# Problems in Nanobody Design: Covering the Strand Face of At5g57860

The nanobody studied here covers a face of the plant protein At5g57860 built mostly from β-strands, with a loop at one edge and helical residues at another. Nobody has measured binding: the structures and the effects described below are all outputs of a prediction model.

Target, At5g57860: MAMYIRVKRMKTTYFIQCDPTETVLDVKQKLFALIEQPVNNQRLVLMSTEEVLEDSKSLADQKVENDAVVALTLKKDDNEFEDVNIAQPTDFSLS

Starting nanobody: QVQLQESGGGLVQAGGSLRLSCAASGTIVSIDITGWYRQAPGKEREFVAAIFRSGSTNYADSVKGRFTISRDNAKNTVYLQMNSLKPEDTAVYYCAVFEFGSRGDDVTDYWGQGTQVTVSS

Predicted structure:
């Protein structure tokens, strides 16, 4: 079954085509190819629940639905992740 | 540039049906995803249904079993058949198309102006 999610950071949106049976790790590996940030530097937050997604669980197991907004935060120099900072979701013009 | 025009909205009683159409015109290139989205007053826009280039479909849980998305490539038109309508389905319905770049991060999107669907009890 096909799906996509919207991985957002600041004003950037990455549309990631995927399958509900894929793991969050699989998604992070796709993001690594796009943003050149290793998986360990990535944290993904499902905005509908505000919960951090776990690498080993599938998208379906974590209730990630098609067109879901997932925030990307990157690891900072102090080994902590940045705060969620994404553009307002009510914008009809997608970016 | 692609222009999208929705039609088929209106007022319908709960339990009724409507068929929405999304006609594409202009310089039409290969489309990766066509989707329907809706926004009720005071709420964020939400996903309803999508049809992918492959023909695969996906639906929001709230509409599964009631709504069907389909595509007529000869007419450059995508349809949303909405059955068993509920007052909660009341919203402006938008169609959108998405074209992906080779890397997946270069997405071009086009949106219609929307069509009102009102479901009365």
């Amino acid at each position: 079954m096909a799906m996509y999610i919207r991985v957002k950071r600041m004003k950037t949106t990455y549309f990631i085509q995927c399958d509900p049976t894929e793991t969050v790790l699989d998604v992070k590996q796709k993001l690594f190819a796009l943003i050149e940030q290793p998986v360990n530097n990535q944290r993904l937050v499902l905005m509908s629940t505000e919960e951090v997604l776990e690498d080993s669980k599938s998208l379906a197991d974590q209730k990630v639905e098609n067109d879901a907004v997932v925030a990307l935060t990157l690891k900072k120099d102090d080994n902590e992740f940045e705060d969620v900072n994404i553009a307002q979701p009510t914008d009809f013009s997608l970016s | 540039q692609v222009q999208l025009q929705e039609s088929g909205g209106g007022l319908v009683q709960a339990g009724g049906s409507l068929r929405l159409s999304c006609a594409a015109s202009g310089t039409i290139v290969s489309i990766d995803i066509t989707g329907w989205y809706r926004q009720a007053p005071g709420k964020e826009r939400e996903f309803v249904a999508a049809i992918f280039r492959s023909g695969s479909t996906n639906y929001a849980d709230s509409v599964k079993g009631r709504f069907t998305i389909s595509r007529d490539n000869a007419k450059n038109t995508v349809y949303l058949q909405m059955n068993s309508l509920k007052p909660e389905d009341t919203a402006v319905y938008y169609c959108a198309v998405f074209e992906f770049g080779s890397r997946g991060d270069d997405v071009t999107d086009y949106w219609g102006q929307g069509t009102q669907v009102t479901v009365s009890s």

Residues are numbered sequentially along each chain as shown. On the target, the covered surface centers on Tyr4 and Phe15, two strand aromatics. Around them lie Ala2, Met3, Asn66 and Asp67 on one side, and Leu34, Phe92 and Leu94 on the other. The binder meets Tyr4 with Ile33 (CDR1), Phe52 (CDR2) and Tyr37 (framework), and meets Phe15 with Phe98, Phe100 and Val107, all from CDR3. Asn58 (CDR2) reaches Ala2 and Asn66.

In each problem, the template is the best design so far, beginning with the starting nanobody. Try to answer before reading the solution.

## p.Phe100Arg with p.Val107Gln

Problem: Two CDR3 residues change. Describe how the mutant is predicted to bind the target compared with the template.

Solution: It is predicted to bind far more weakly, so the template stays. In the template, Phe100 rests against the target's Phe15 and Gln17, and Val107 against Phe15. The model settles on no reliable placement for the mutant, so its new contacts are unknown. Polar Gln107 probably suits aromatic Phe15 less well than Val107 does, but the two replacements cannot be separated.

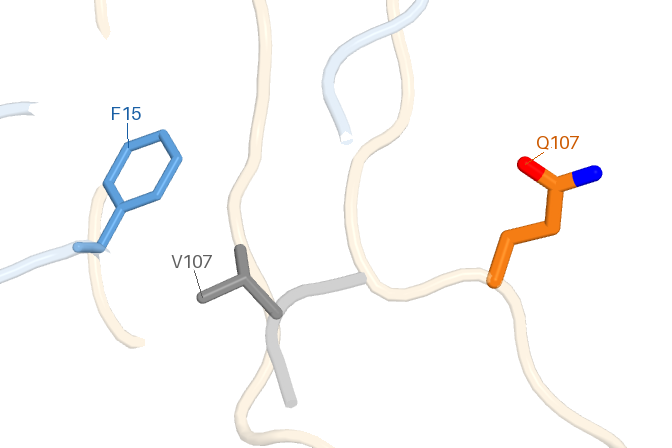
Close-up of p.Val107Gln near the target's Phe15, with the old side chain gray, the new one orange and the target blue; the mutant is laid onto the template's pose. Throughout, dashed lines are the polar contacts of just the one model drawn; a bond that most other predictions lack is treated as absent in the text.

## p.Asn58Ser with p.Asp109Arg

Problem: One replacement is in CDR2, the other in CDR3. Does the pair disrupt the binder's predicted association with the target?

Solution: Yes, association is predicted to be disrupted, and the template is kept. The side chain of Asn58 hydrogen-bonds to the backbone of the target's Ala2 and touches Asn66; that of Asp109 hydrogen-bonds to the backbone of Leu94. The mutant's own contacts cannot be read with confidence. Arg109 reverses a charge at a working hydrogen bond, which may contribute.

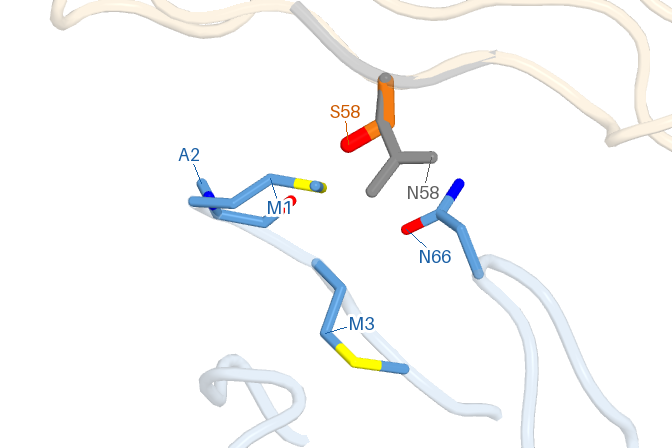
Close-up of p.Asn58Ser, laid onto the template's pose, with the target's Met1, Ala2, Met3 and Asn66.

## p.Asn58Asp with p.Asp109Arg

Problem: Arg109 returns, now with Asp at position 58. Is the mutant predicted to bind the target better or worse than the template?

Solution: Worse, by a large predicted margin; the template does not change. The same Asn58 and Asp109 contacts are at stake, and again the model offers no dependable pose. This mutant differs from the previous one only at position 58, so Asp looks less suitable there than Ser. A likely reason is its negative charge, since the target's Glu65 and Asp67 flank Asn66 in sequence.

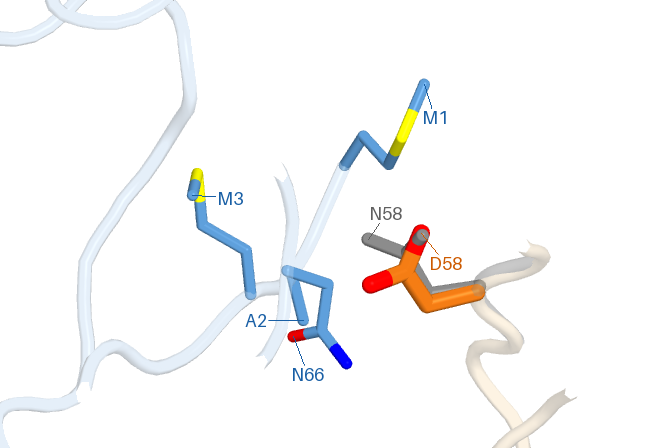
Close-up of p.Asn58Asp, laid onto the template's pose, with the target's Met1, Ala2, Met3 and Asn66.

## p.Ile33Leu with p.Phe100Arg

Problem: A mild CDR1 replacement joins a drastic one in CDR3. Is this mutant predicted to bind the target more tightly than the template does?

Solution: No, far less tightly by prediction, and the template stands. Ile33 rests on the target's Tyr4, and Phe100 on Phe15 and Gln17; where Leu33 and Arg100 would sit is unclear. Leu is close to Ile in size and greasiness, so the long, positively charged Arg100 is the likelier problem, though this pair does not prove it.

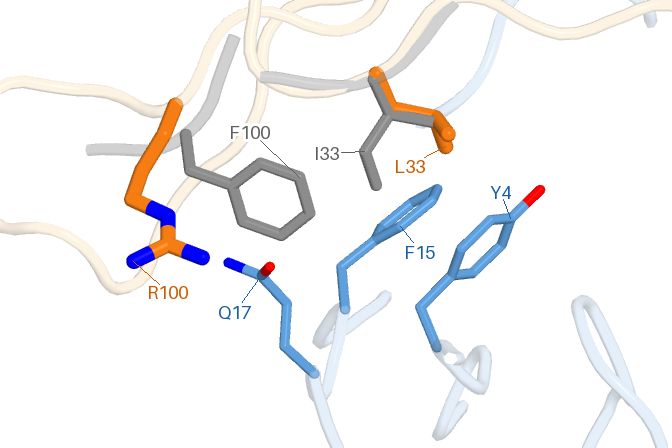
Close-up of p.Ile33Leu and p.Phe100Arg, laid onto the template's pose, with the target's Tyr4, Phe15 and Gln17.

## p.Gly104Lys with p.Asp109Arg

Problem: Both replacements put a long, positive side chain into CDR3. How, if at all, is binding predicted to shift?

Solution: It shifts sharply downward in the prediction, leaving the template in place. Gly104 only grazes the target's Phe15, while Asp109 holds the backbone of Leu94. No trustworthy pose shows what replaces these contacts. Losing the Asp109 hydrogen bond is a plausible cause; the share due to Lys104 is unknown.

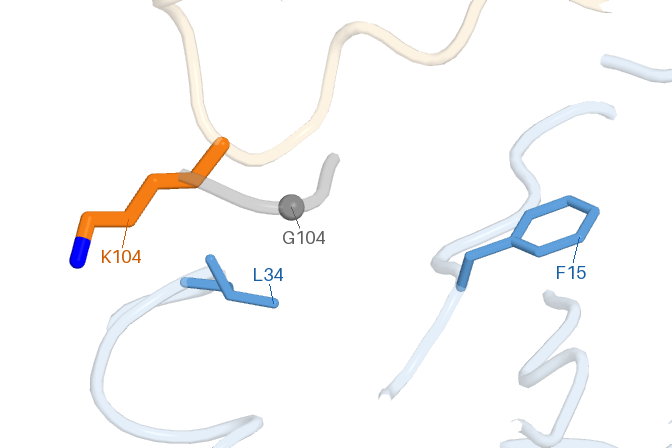
Close-up of p.Gly104Lys, laid onto the template's pose, with the target's Phe15 and Leu34.

## p.Ile33Tyr with p.Asn58Val

Problem: CDR1 gains an aromatic ring and CDR2 loses an amide. Describe the mutant's predicted binding relative to the template.

Solution: It is predicted to bind more weakly, so neither replacement is carried forward. Ile33 sits against the target's Tyr4; Asn58 bonds to the backbone of Ala2 and touches Asn66. The mutant's arrangement is too uncertain to interpret. Val58 cannot make a side-chain hydrogen bond, which may explain part of the loss, but Tyr33 could also matter.

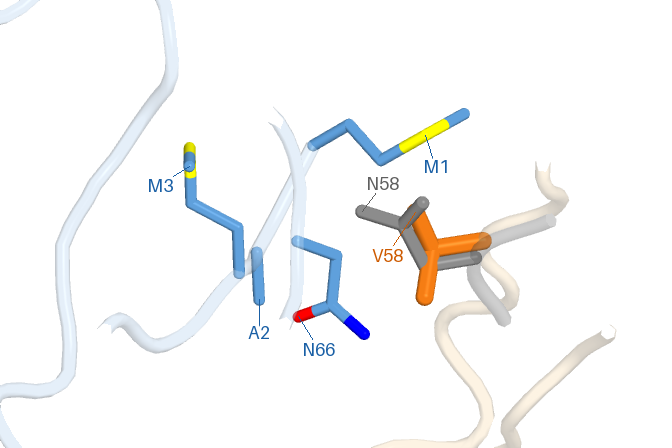
Close-up of p.Asn58Val with the target's Met1, Ala2, Met3 and Asn66.

## p.Asn58Asp with p.Arg103Tyr

Problem: Asp58 is tried again, this time beside a CDR3 replacement. Does the pair disrupt the predicted association?

Solution: Yes, association is predicted to be severely disrupted, and the template remains. Besides the Asn58 contacts, the mutant puts at risk a hydrogen bond from the Arg103 side chain to the backbone of the target's Leu34. The model cannot place the new side chains reliably. The added negative charge at position 58 is again a reasonable suspect, but Tyr103 shares the blame in principle.

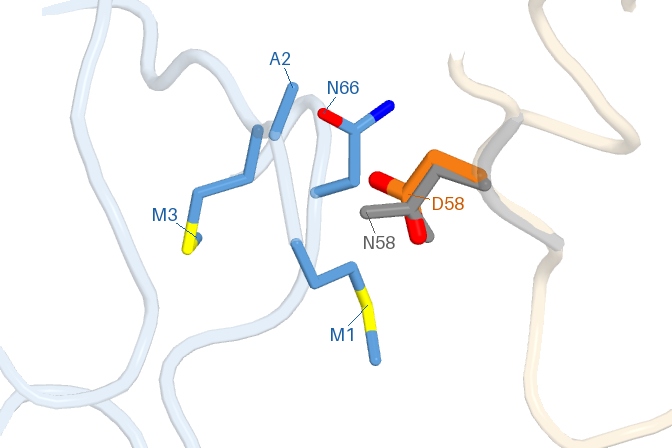
Close-up of p.Asn58Asp, laid onto the template's pose, with the target's Met1, Ala2, Met3 and Asn66.

## p.Val107Leu with p.Asp109Tyr

Problem: Position 107 stays hydrophobic while position 109 becomes aromatic. Is the mutant predicted to bind better or worse than the template?

Solution: Much worse, according to the prediction; the template is unchanged. Val107 touches the target's Phe15, and Asp109 bonds to the backbone of Leu94 and lies against its side chain. The mutant yields no pose worth reading. Tyr109 is far bulkier than Asp and lacks its charge, a possible reason for the fall, though Leu107 is not cleared.

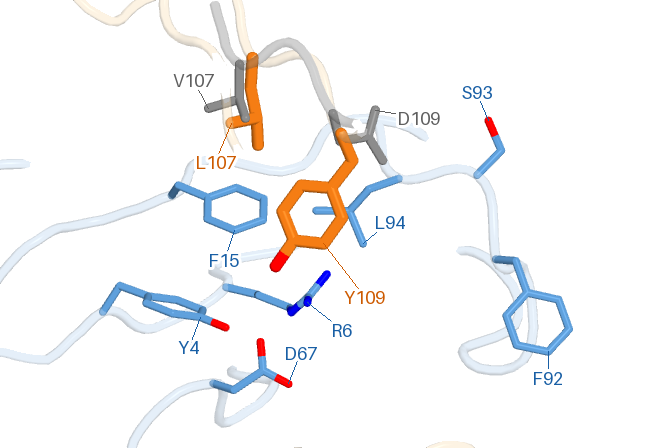
Close-up of p.Val107Leu and p.Asp109Tyr, laid onto the template's pose, with the target's Tyr4, Arg6, Phe15, Asp67, Phe92, Ser93 and Leu94.

## p.Phe98Met with p.Asp109Phe

Problem: CDR3 gives up one aromatic ring and gains another. Is the mutant predicted to bind the target more tightly than the template does?

Solution: No, much less tightly in the model's estimate, and the template holds. Phe98 lies against the target's Phe15 and Leu94, and Asp109 bonds to the backbone of Leu94. How the mutant would sit is unresolved. Phe109 has no side-chain group for that hydrogen bond, which may contribute, but the effect of Met98 is not isolated.

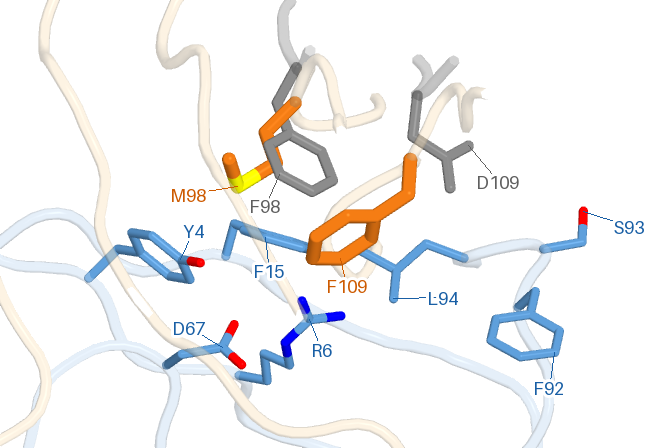
Close-up of p.Phe98Met and p.Asp109Phe, laid onto the template's pose, with the target's Tyr4, Arg6, Phe15, Asp67, Phe92, Ser93 and Leu94.

## p.Ile28Thr with p.Gly104Tyr

Problem: CDR1 gains a polar residue and CDR3 a large aromatic one. How, if at all, is binding predicted to shift?

Solution: It shifts plainly upward in the prediction, and both replacements enter the template. Residue 28 has no lasting contact with the target before or after. Gly104 merely grazes Phe15, whereas Tyr104 rests against Ile16, Lys30 and Leu34. Phe98 and Asp109 give up their contacts with the Leu94 side chain. The new surface covered by Tyr104 probably outweighs that loss, though a contribution from Thr28 is not excluded.

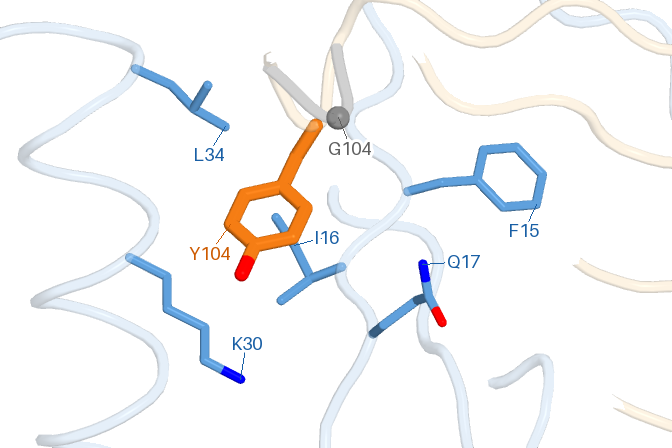
Close-up of p.Gly104Tyr with the target's Phe15, Ile16, Gln17, Lys30 and Leu34.

## p.Phe52Arg with p.Phe100Arg

Problem: The template now carries Thr28 and Tyr104. Two of its aromatics, in CDR2 and CDR3, become Arg. Describe the mutant's predicted binding relative to this template.

Solution: It is predicted to bind far more weakly, so the template keeps both Phe residues. Phe52 covers the target's Ala2, Met3 and Tyr4, and Phe100 covers Phe15 and Gln17. The model finds no convincing pose for the mutant. Arg52 likely suits this largely hydrophobic patch poorly, but Arg100 is present too.

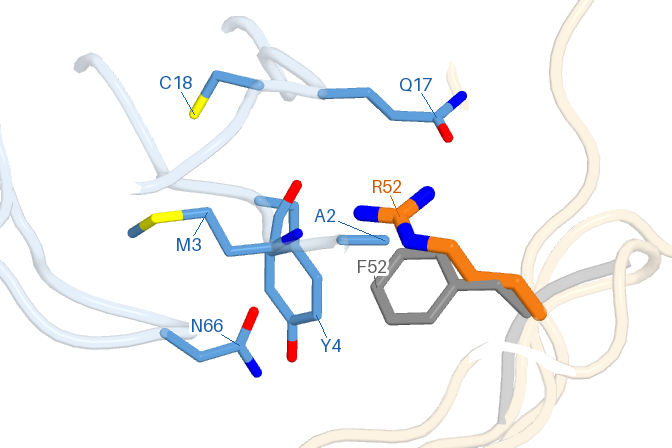
Close-up of p.Phe52Arg, laid onto the template's pose, with the target's Ala2, Met3, Tyr4, Gln17, Cys18 and Asn66.

## p.Tyr104Thr with p.Asp105Tyr

Problem: In effect, the CDR3 Tyr moves along by one position. Does this disrupt the predicted association?

Solution: No, predicted association is about unaffected, and the template is retained. Thr104 just brushes the target's Phe15, losing Ile16, Lys30 and Leu34. Tyr105 gives up the Tyr14 contact of Asp105 but recovers Leu34. Elsewhere, Ile33 reaches Gln17 and Tyr94 reaches Phe92. An aromatic ring on Leu34 from the neighboring position may compensate for the one removed.

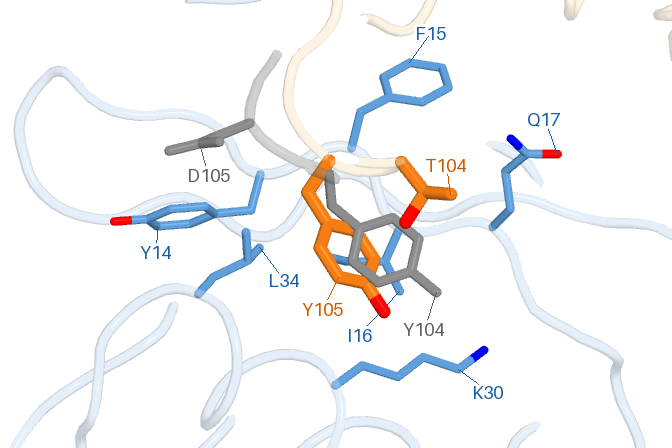
Close-up of p.Tyr104Thr and p.Asp105Tyr with the target's Tyr14, Phe15, Ile16, Gln17, Lys30 and Leu34.

## p.Phe52Tyr with p.Tyr104Asn

Problem: CDR2 gains a hydroxyl and CDR3 loses a ring. Is the mutant predicted to bind better or worse than the template?

Solution: Worse, and by a wide predicted margin; the template stays. Phe52 covers the target's Ala2, Met3 and Tyr4, while Tyr104 covers Ile16, Lys30 and Leu34. The mutant's contacts remain undetermined. Asn104 is smaller and more polar than Tyr, so lost coverage is one possible cause, with Tyr52 another.

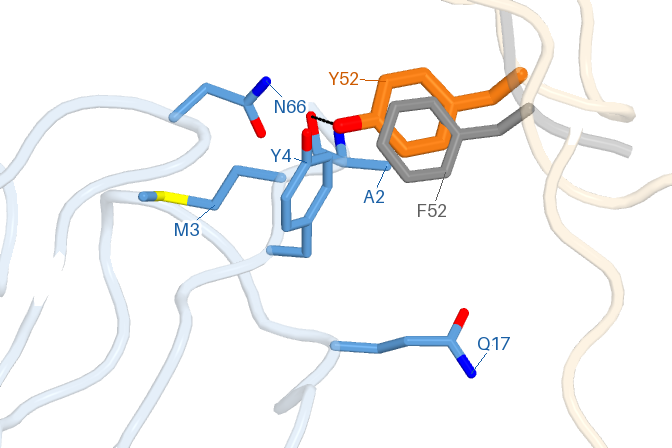
Close-up of p.Phe52Tyr with the target's Ala2, Met3, Tyr4, Gln17 and Asn66.

## p.Thr57Phe with p.Tyr104Ser

Problem: CDR2 gains a ring as CDR3 loses one. Is the mutant predicted to bind the target more tightly than the template does?

Solution: No, less tightly by prediction, and the template is kept. Phe57 only skims the target's Met1 and Ala2, where Thr57 has no lasting contact. Ser104 hydrogen-bonds to the backbone of Phe15 through both its backbone and its side chain and still touches Leu34, but loses Ile16 and Lys30. The smaller side chain perhaps covers too little for its hydrogen bonds to make up the difference.

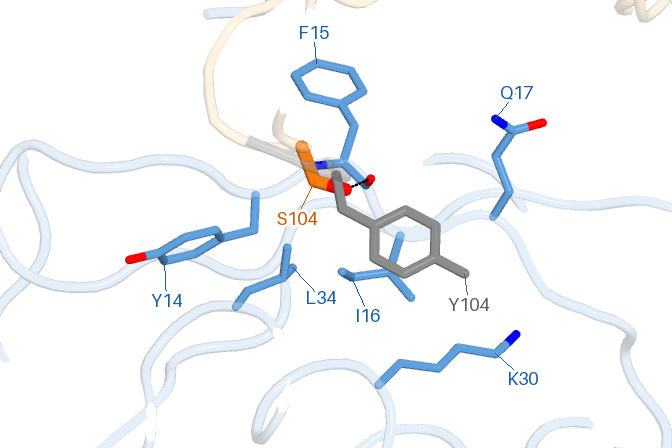
Close-up of p.Tyr104Ser with the target's Tyr14, Phe15, Ile16, Gln17, Lys30 and Leu34.

## p.Phe52Thr with p.Thr57Phe

Problem: Phe57 returns, and Phe52 becomes Thr. How, if at all, is binding predicted to shift?

Solution: It shifts steeply downward in the prediction, and the template is untouched. Phe52 covers the target's Ala2, Met3 and Tyr4; Thr57 makes no lasting contact. The mutant cannot be placed with confidence. Small Thr52 probably leaves much of that patch uncovered, and Phe57 shows no sign of replacing it.

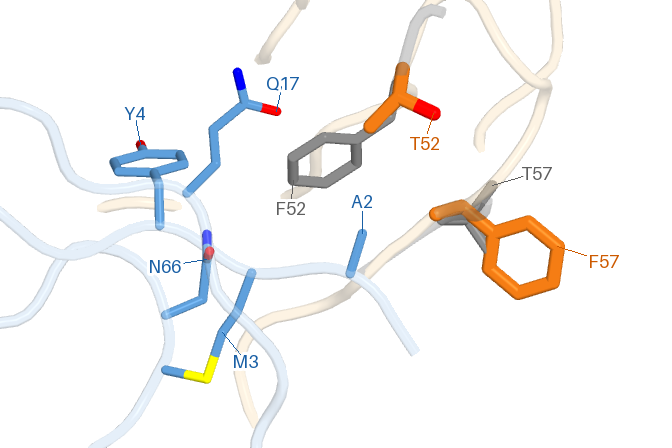
Close-up of p.Phe52Thr and p.Thr57Phe, laid onto the template's pose, with the target's Ala2, Met3, Tyr4, Gln17 and Asn66.

## p.Phe100Asp with p.Ser102Gln

Problem: A CDR3 aromatic becomes an acid, and a small polar residue nearby becomes a longer one. Describe the mutant's predicted binding relative to the template.

Solution: It is predicted to bind far more tightly, so both replacements join Thr28 and Tyr104 in the template. Phe100 touches Phe15 and Gln17; the Asp100 side chain instead hydrogen-bonds to the backbone of Gln17 and stays against that residue. Gln102 grazes Thr13, Tyr14 and Phe15, where Ser102 has no lasting contact.

The whole pose shifts. Phe52 gains Gln17, the Gly101 backbone bonds to that of Phe15, and Arg103 reaches Thr12. Asp61 no longer sits near like-charged Glu65, and Tyr104 leaves Ile16 and Leu34. The new hydrogen bonds to the strand are a likely source of the gain, but the two replacements are not separated.

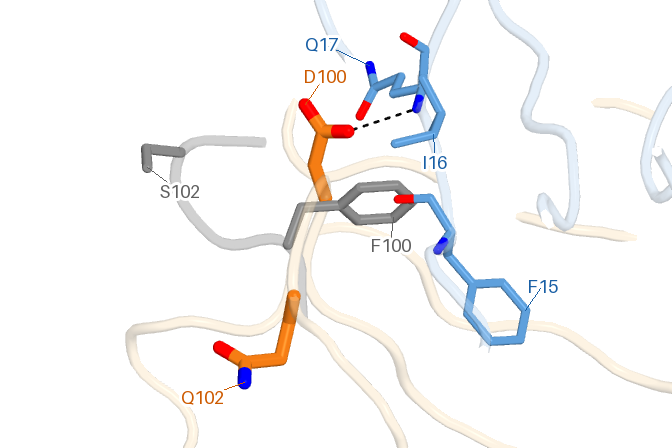
Close-up of p.Phe100Asp and p.Ser102Gln with the target's Phe15, Ile16 and Gln17, the old binder being laid onto the new pose.

## p.Tyr104Gly with p.Asp105Phe

Problem: In the shifted pose, Tyr104 rests on the target's Phe15 and shares a backbone hydrogen bond with Thr13, and Asp105 hydrogen-bonds to Thr12. Does replacing both disrupt the predicted association?

Solution: Yes, association is predicted to be heavily disrupted, and the template remains. No reliable pose shows which contacts survive. Gly104 has no side chain to cover Phe15, and Phe105 cannot hydrogen-bond to Thr12 through its side chain; either loss may matter.

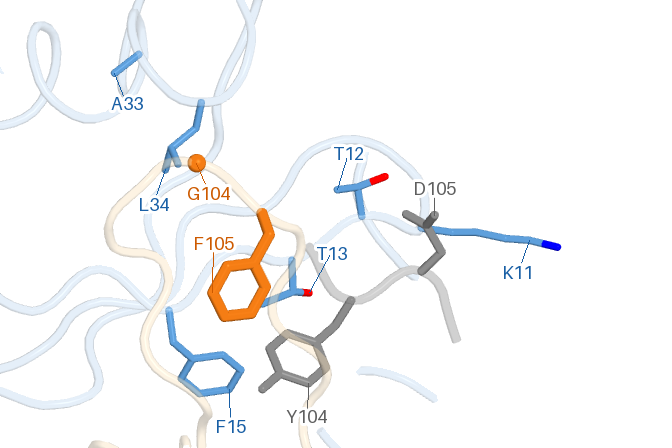
Close-up of p.Tyr104Gly and p.Asp105Phe, laid onto the template's pose, with the target's Lys11, Thr12, Thr13, Phe15, Ala33 and Leu34.

## p.Phe52Tyr with p.Asp100Glu

Problem: Both replacements are conservative: an added hydroxyl in CDR2 and a slightly longer acid in CDR3. Is the mutant predicted to bind better or worse than the template?

Solution: Much worse in the prediction, so the template keeps Phe52 and Asp100. Yet Tyr52 holds the target's Ala2, Met3, Tyr4 and Gln17 and adds a hydrogen bond to Asn66, while Glu100 keeps its bond to the backbone of Gln17. The pose shifts, but the contacts do not explain the size of the fall.

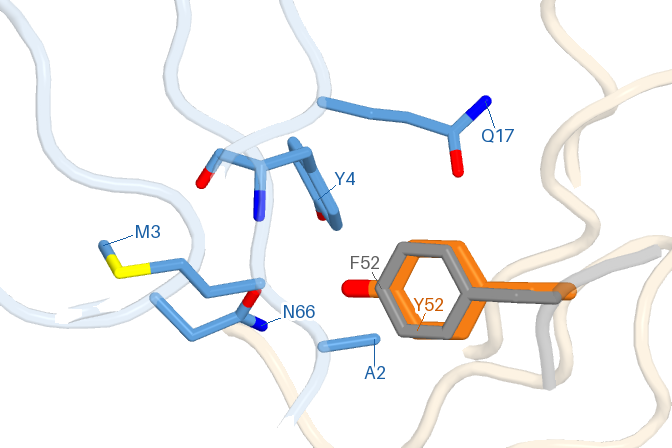
Close-up of p.Phe52Tyr with the target's Ala2, Met3, Tyr4, Gln17 and Asn66.

## p.Asp32Ser with p.Tyr104Ile

Problem: CDR1 loses a charge and CDR3 a ring. Is the mutant predicted to bind the target more tightly than the template does?

Solution: No, just about as tightly by prediction, and the template is not replaced. Asp32 only skims the target's Gln17, and Ser32 loses even that. Ile104 keeps both the backbone hydrogen bond with Thr13 and the contact with Phe15. Phe98 gains Tyr4, the Gln102 backbone bonds to that of Phe15, and Arg103 hydrogen-bonds to Tyr14. Hydrophobic bulk at position 104 may therefore serve without a ring.

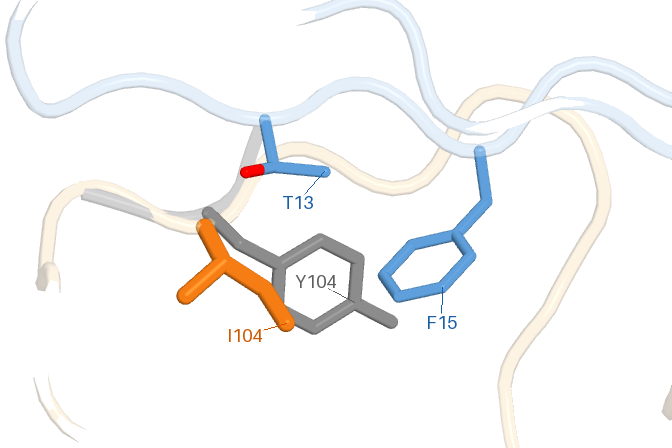
Close-up of p.Tyr104Ile with the target's Thr13 and Phe15.

## The best design

The overall best is the template that carries p.Ile28Thr, p.Phe100Asp, p.Ser102Gln and p.Gly104Tyr. It is predicted to bind far more tightly than the starting nanobody, through an interface the model places with confidence.

Best nanobody: QVQLQESGGGLVQAGGSLRLSCAASGTTVSIDITGWYRQAPGKEREFVAAIFRSGSTNYADSVKGRFTISRDNAKNTVYLQMNSLKPEDTAVYYCAVFEDGQRYDDVTDYWGQGTQVTVSS

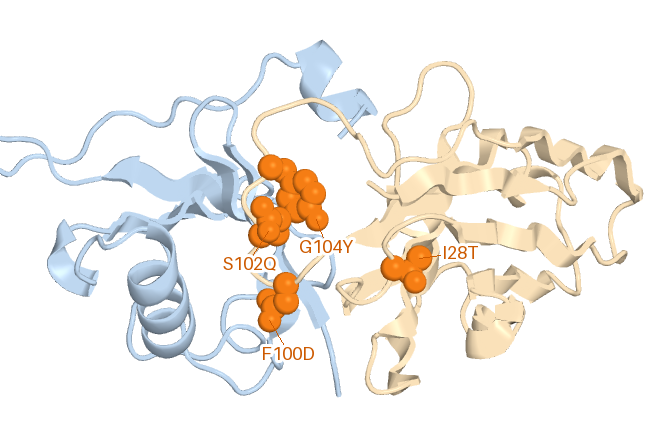
The whole complex of the best design, target pale blue and binder pale orange, with the side chains that differ from the start shown as orange spheres.

## What this target wants from a binder

The predictions favor a hydrophobic, aromatic residue at position 52, covering the target's Ala2, Met3 and Tyr4. Arg, Thr and Tyr there all accompany large losses, always with a second replacement present. Position 33 appears to want a modest hydrophobic residue against Tyr4, though Leu and Tyr were never tried alone.

Position 58 favors Asn, whose side chain bonds to the backbone of Ala2. Ser, Val and Asp all appear in weaker mutants, and the direct comparison of Asp with Ser argues against a negative charge.

In CDR3, the predictions favor a short acid at position 100, bonded to the backbone of Gln17; Arg is best avoided, and Glu is doubtful. Position 104 favors bulk: Tyr is in the best design and Ile does about as well beside Ser32, whereas Gly, Asn and Ser come with losses. Thr holds level only alongside Tyr105. In the final pose, Asp105 bonds to Thr12, and Phe there is a risk.

Replacing Asp109 with Arg, Tyr or Phe always accompanies a loss, yet all those tests predate the shifted pose, in which Asp109 is no longer a main contact. Framework residues Tyr37, on Tyr4, and Phe47, on Asn66 and Asp67, also support the final interface; neither was varied, so keeping them is the cautious choice.